The target is a DNA-binding transcriptional regulator of the HxlR family, from Bacteroidota.

Target sequence: MIKTKKEKNNERSAVYNLGSRTFDCPIELTSTAINGKWKLLIIYRLSLQHKLRFSQLKKEVKGVSEKMLIQHLKEMEKDGLVDRIVYPVVPPKVEYGLTEAGRSFIPVLDMMRNWGLSFIAVEATT

Starting binder sequence: MSKEEEIAELKREGMRLLKQVEEFSEKEWIEINRLIDKLEETDSLAEKIELLKAYIRIAKKRLAQ

Folding the sequences together gives this model.
């Protein structure tokens, strides 16, 4: 037993859902929605431009395979983070953009970036 | 028939097939995206014809399943 008995602030957790998955912690839900390094980079690149076609996004997310990028975009569309727009032209063109929910994650990305910089304690030298 | 007329005809056929396709597979979308990249990069009408034919083959194969 811990030396001091810590009473957690209100242990009454709500149940949170992401599709069919259930969580009792919102941080765990967030971690699941953006799992892996590629989804964070996809959000970041889509935040810089309104919409990108698949090949444009692949160039911006260096190192991702075409197959993996399609898989992640499909998952993010299912989770409500990314919009997929199909244009009725020949051959059919697809563009991707952030949903309102996906765009609302941008401040979180900014905080993650700032934390990472602080964590490595890098000082600029002149 | 000129190459421009052949391209227009292939686009009409491609659109007709597109309206019948419910959804392409992930593999098919990868190849379609690659065809679009090549179409945007080429000035060759002969190459555009071959690229449009490749899309039509993908769409026809999907519809035959």
């Amino acid at each position: 037993m811990i030396k001091t008995k810590k009473e957690k602030n209100n242990e009454r957790s709500a149940v949170y859902n992401l599709g069919s998955r259930t969580f009792d912690c919102p941080i765990e839900l967030t971690s699941t929605a953006i799992n892996g390094k590629w989804k964070l980079l996809i959000i970041y690149r889509l935040s810089l431009q309104h919409k990108l076609r698949f090949s444009q996004l692949k160039k911006e997310v260096k190192g991702v395979s075409e197959k993996m990028l399609i898989q992640h975009l499909k998952e993010m569309e299912k989770d409500g983070l990314v919009d997929r727009i199909v244009y009725p032209v020949v051959p059919p063109k697809v563009e991707y953009g952030l949903t309102e929910a996906g765009r609302s994650f941008i401040p979180v990305l900014d905080m993650m970036r700032n934390w990472g910089l602080s964590f490595i304690a890098v000082e600029a030298t002149t | 028939m000129s190459k421009e007329e052949e391209i227009a005809e292939l686009k009409r056929e491609g659109m007709r097939l597109l309206k019948q396709v419910e959804e392409f597979s992930e593999k098919e979308w990868i190849e379609i995206n690659r065809l679009i990249d090549k179409l945007e990069e080429t000035d060759s009408l002969a190459e555009k014809i071959e690229l449009l034919k490749a899309y039509i083959r993908i769409a026809k194969k999907r519809l035959a399943q």

All structures and binding outcomes below were predicted by computer, and none was measured.

## Mutant 1: I32W

Ile32, in the binder's second helix, rested against the target's Pro92. With tryptophan in its place, predicted binding was far weaker, and the starting design remained the running best. The mutant could not be placed reliably on the target, perhaps because the bulky indole did not fit the space beside the proline.

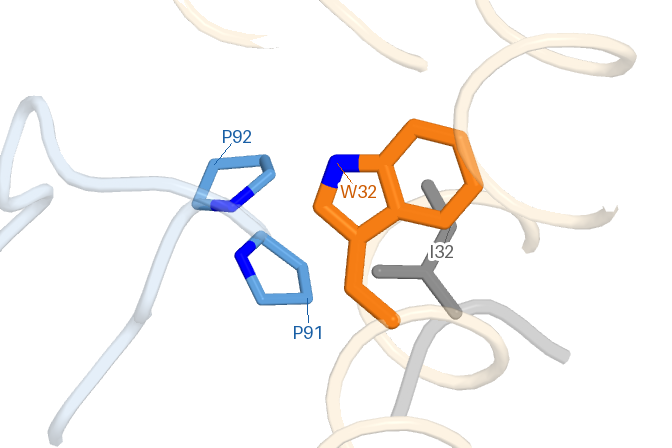
The I32W swap near target Pro91 and Pro92, with the old side chain in gray, the new one in orange and target residues in blue. Only one of the repeated predictions is pictured each time, with dashes for its possible hydrogen bonds; the description keeps to bonds found in a majority of the models.

## Mutant 2: D37S

Asp37 in helix 2 formed a salt bridge with target Arg53 and a hydrogen bond with target Ser55. The serine mutant came out behind in the prediction and was dropped. Ser37 only grazed Ser55, while binder Glu26 lost its salt bridge to target Lys74 and binder Ile36 lost contact with target Lys93. A short, neutral side chain probably could not replace the carboxylate's attraction to Arg53.

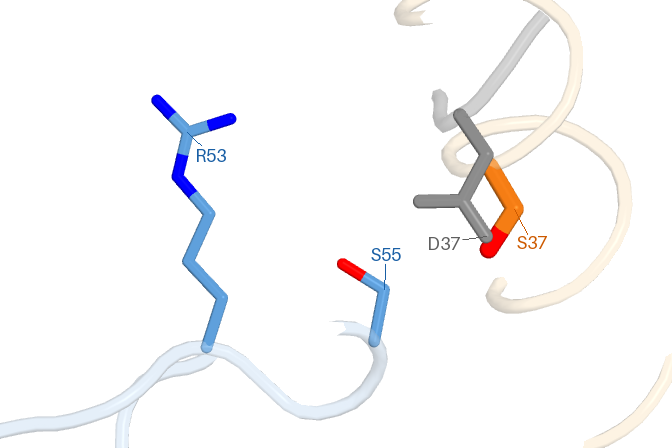
D37S beside target Arg53 and Ser55.

## Mutant 3: N33W

Asn33 in helix 2 made only glancing contact with target Arg53 and Phe54. Swapping it for tryptophan left predicted binding about the same, so asparagine stayed. The indole lay against target Phe54, Ile70 and Val94, but binder Leu18 parted from target Pro88. There appeared to be room for a large ring, though no net reward for it.

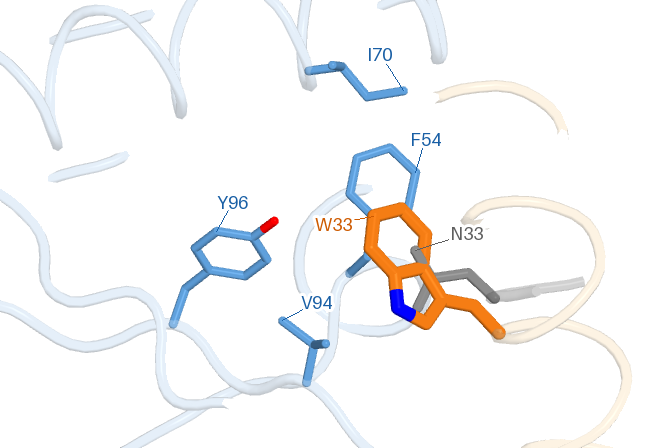
N33W among target Phe54, Ile70, Val94 and Tyr96.

## Mutant 4: I30D

Ile30 in helix 2 leaned on target Glu66 and Ile70. Aspartate here was expected to reduce affinity sharply and was rejected. It brought a negative charge close to Glu66, and binder Trp29 lost contact with target Arg84. Charge repulsion and the loss of nonpolar contact with Ile70 probably both contributed.

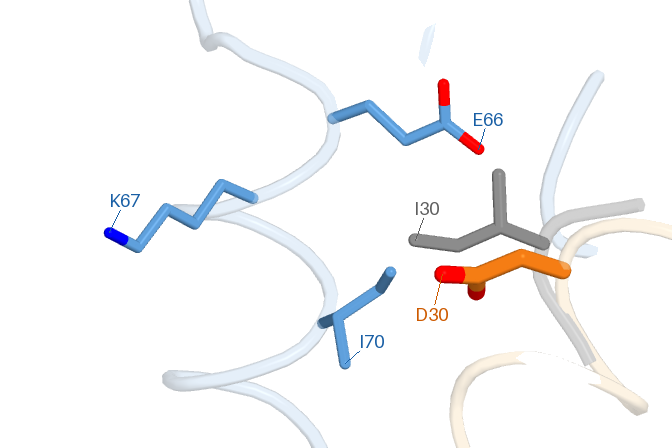
I30D with target Glu66, Lys67 and Ile70.

## Mutant 5: I7V

Ile7 in helix 1 had no consistent contact with the target. Shortening it to valine made little difference to the prediction, and the swap was not kept. Val7 also stayed clear of the target, which likely explained the tolerance. A salt bridge appeared between binder Arg34 and target Glu66, without evident benefit.

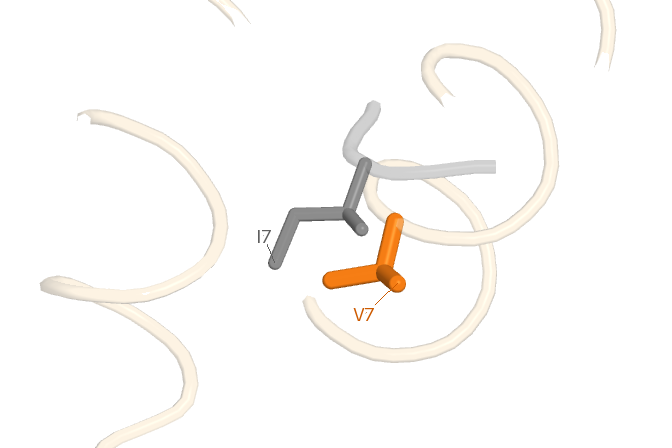
I7V, with no target residue near enough to show.

## Mutant 6: M15K

Met15 in helix 1 lay against Val89 and Val90 in a target loop. The lysine mutant was predicted to bind about as well as the running best and did not replace it. Lys15 touched Val90 but no longer Val89, and binder Arg34 paired with target Glu66. Lysine's hydrocarbon stem may have partly stood in for methionine.

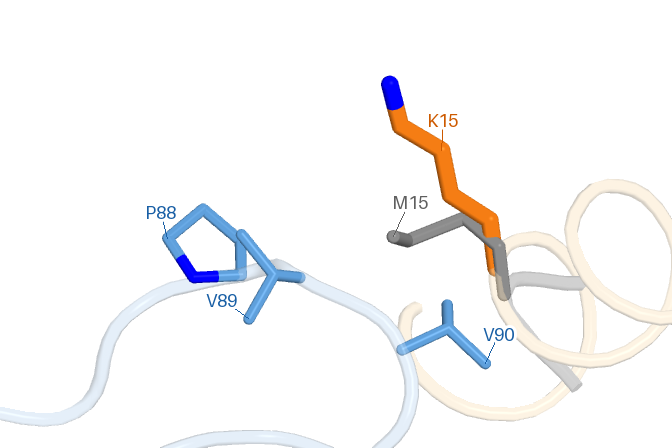
M15K alongside target Pro88, Val89 and Val90.

## Mutant 7: M15P

The same Met15, next to target Val89 and Val90, was changed to proline. This swap was expected to hurt badly and was discarded. No dependable bound arrangement emerged. Since lysine had been tolerated, the likely cause was distortion of helix 1 by proline, which lacks the backbone NH needed for a helical hydrogen bond.

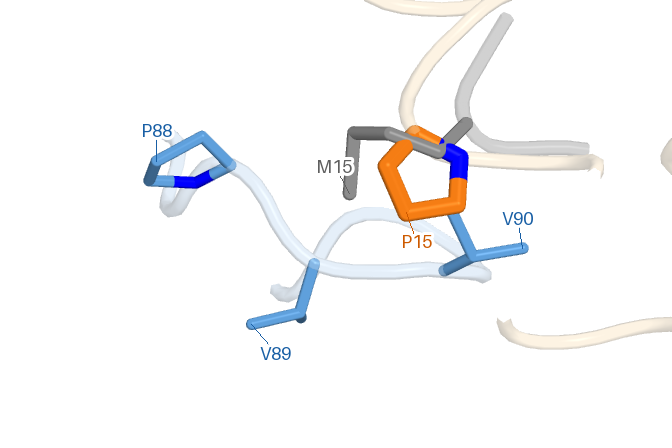
M15P alongside target Pro88, Val89 and Val90.

## Mutant 8: Y55A

Tyr55 in helix 3 covered target Val90, Pro91 and Pro92. Cutting it back to alanine put the mutant far behind in the prediction, so tyrosine stayed. The binder's position on the target became uncertain. A methyl group presumably offered too little surface to support this nonpolar loop.

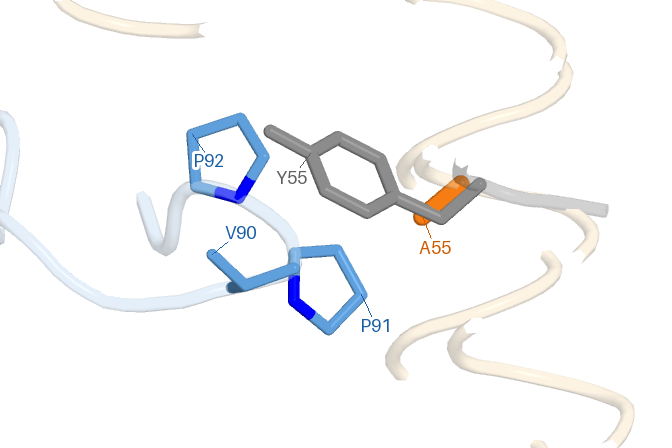
Y55A by target Val90, Pro91 and Pro92.

## Mutant 9: W29E

Trp29 in helix 2 touched target Arg84, Pro92 and Val94. With glutamate there, predicted binding was stronger, and this mutant became the running best. Glu29 traded the ring's contacts for a salt bridge with Arg84, and binder Leu18 lost touch with target Pro88. Pairing with the arginine's charge apparently suited this spot better than covering it with a large aromatic group.

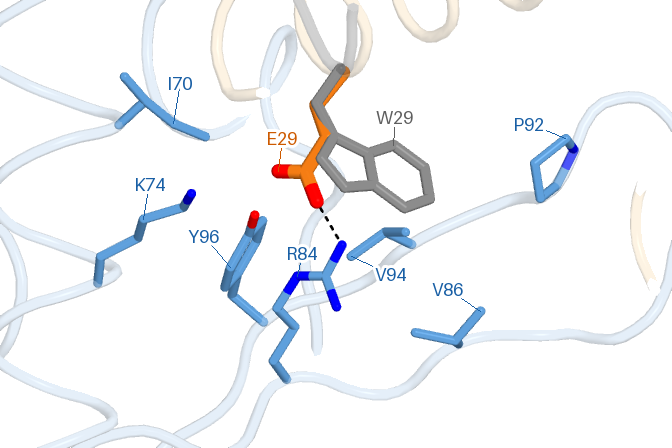
W29E amid target residues including Lys74, Arg84, Pro92 and Val94.

## Mutant 10: N33D

In the running best, now carrying Glu29, Asn33 of helix 2 sat against target Phe54. Its swap to aspartate was expected to enhance affinity and was carried forward with W29E. Asp33 nestled against target Arg53, forming a salt bridge and a backbone hydrogen bond, and also hydrogen-bonded to the backbone and side chain of target Ser55. Elsewhere, binder Asp37 gained a salt bridge to target Lys59, and binder Leu18 again met target Pro88. Aspartate is nearly the size of asparagine, so the gain probably came from its charge and its ability to accept hydrogen bonds in this basic patch.

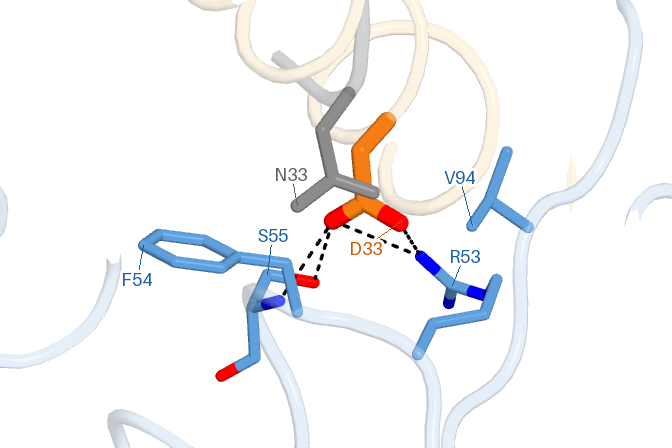
N33D with target Arg53, Phe54, Ser55 and Val94.

## Mutant 11: K38R

Lys38 in helix 2 made no lasting contact with the target. Arginine was expected neither to help nor to hurt, and was not adopted. It found no target partner either, as seemed reasonable for a swap that preserved charge outside the interface.

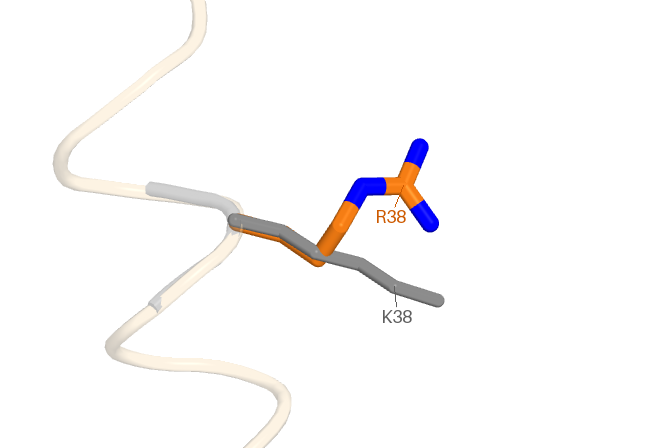
K38R, with no target residue close enough to draw.

## Mutant 12: Y55F

Binder Tyr55, lying across target Val90, Pro91 and Pro92, was changed to phenylalanine. The mutant came out level in the prediction, leaving the running best in place. Phe55 kept the same contacts. Taken with the alanine result, this suggested that the ring mattered and the hydroxyl was dispensable.

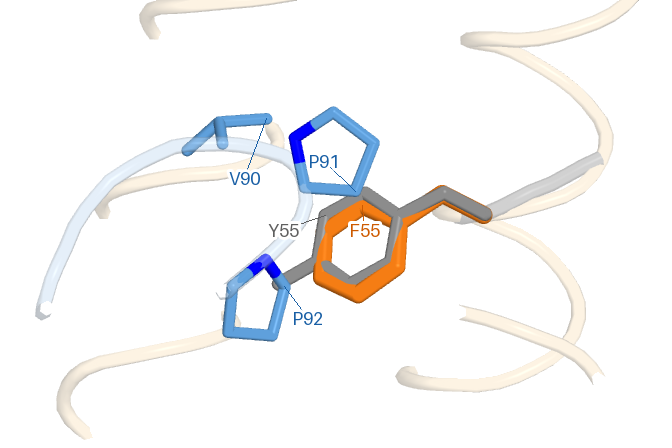
Y55F by target Val90, Pro91 and Pro92.

## Mutant 13: L39I

Leu39 in helix 2 bordered target Pro91. Predicted affinity hardly moved with isoleucine, and leucine was retained. Ile39 still reached Pro91, so either branching pattern seemed to supply enough nonpolar surface.

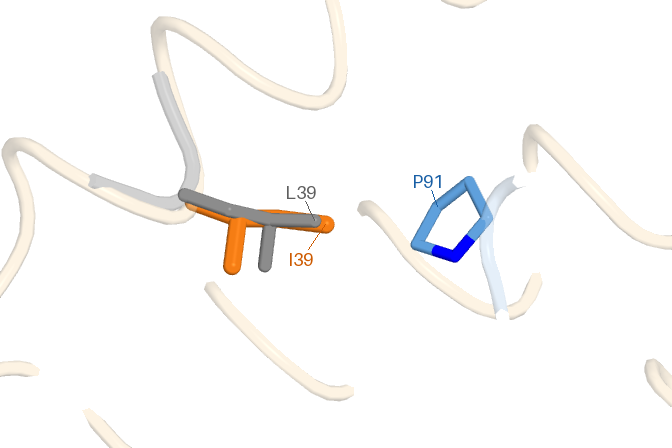
L39I next to target Pro91.

## Mutant 14: R34K

In the running best, Arg34 of helix 2 formed a salt bridge with target Glu66. Lysine gave much the same predicted binding and was not taken up. The bridge persisted, suggesting that either positive side chain could serve.

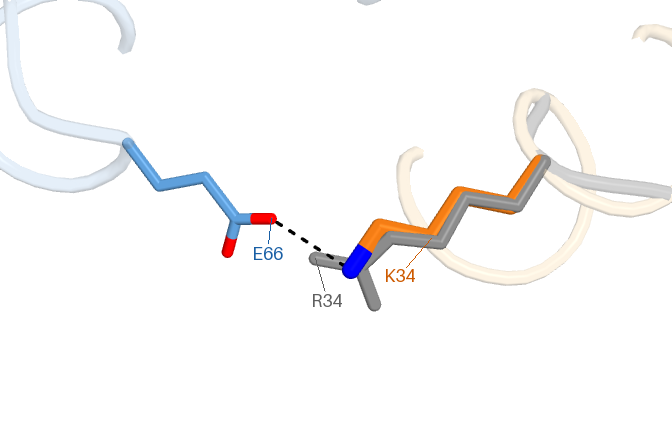
R34K opposite target Glu66.

## Mutant 15: I36W

Ile36 in helix 2 was tucked against target Arg53, Pro91 and Lys93. Tryptophan had no clear effect on predicted affinity, so isoleucine stayed. Trp36 kept those neighbors and added hydrogen bonding to the target backbone at Pro91 and Pro92. Binder Asp33 gained contact with target Phe54, while binder Leu18 lost target Pro88. The contacts alone did not explain why the extra bonding brought no gain.

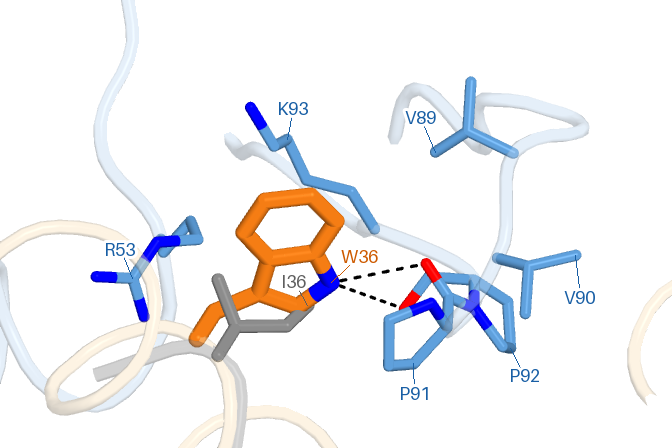
I36W with target Arg53 and the stretch from Val89 to Lys93.

## Mutant 16: L18I

Leu18 in helix 1 touched target Pro88 and Pro92. The isoleucine mutant roughly tied with the running best in the prediction and was set aside. Ile18 kept Pro92 and exchanged Pro88 for target Val89 and Val90, probably an even trade of nonpolar contacts along the loop.

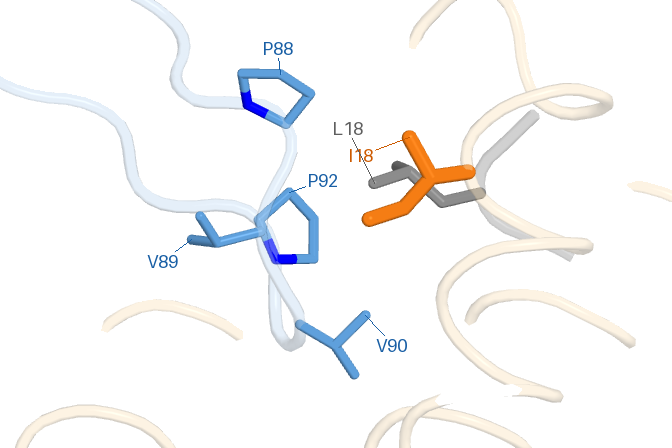
L18I near target Pro88, Val89, Val90 and Pro92.

## The overall best design

Mutant 10, carrying W29E and N33D, was the overall best. Its predicted binding was far stronger than the starting design's, and its interface was modelled with confidence.

Final binder sequence: MSKEEEIAELKREGMRLLKQVEEFSEKEEIEIDRLIDKLEETDSLAEKIELLKAYIRIAKKRLAQ

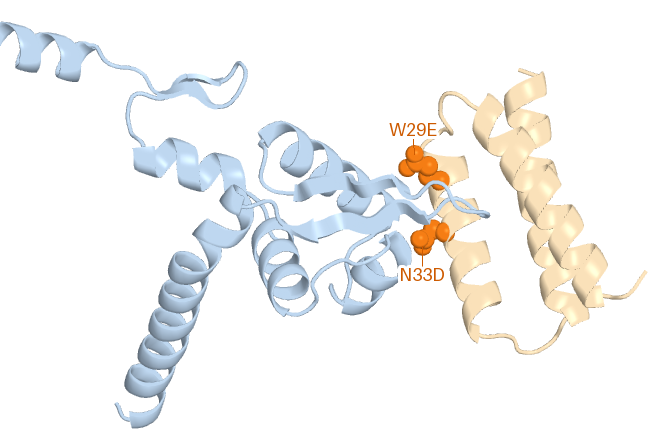
The whole final complex, with the target in pale blue, the binder in pale orange and the changed side chains, Glu29 and Asp33, as orange spheres.

## What the predictions favor

The predictions favor acidic side chains along binder helix 2 wherever it faces the target's basic residues. Glu29 pairs with target Arg84, while Asp33 and Asp37 engage target Arg53 and Ser55, with Asp37 also reaching target Lys59. Each of these acids came out ahead of a neutral residue at the same position. Binder Glu26 and Glu40 form modelled salt bridges to target Lys74 and Arg53, respectively, though neither was varied. Near the target's Glu66 the preference differs: binder position 30 favors nonpolar isoleucine, which also meets target Phe54 and Ile70, and position 34 accepts arginine or lysine.

Against the target's proline- and valine-rich loop, from Pro88 to Pro92, the predictions favor a largely nonpolar cradle formed by binder positions 15, 18, 32, 36, 39, 52 and 55. An aromatic ring at 55 and a modest-sized aliphatic residue at 32 appear especially important. Lysine at 15, isoleucine at 18 or 39 and tryptophan at 36 were tolerated without gain, and position 52 was not varied.

The changes to avoid are tryptophan at binder position 32, proline within the helix at 15, loss of the ring at 55, loss of the acid at 37, and an acid at 30 beside target Glu66. Adding contacts with a larger side chain did not by itself improve predicted binding, whereas matching the target's local charge at positions 29 and 33 did.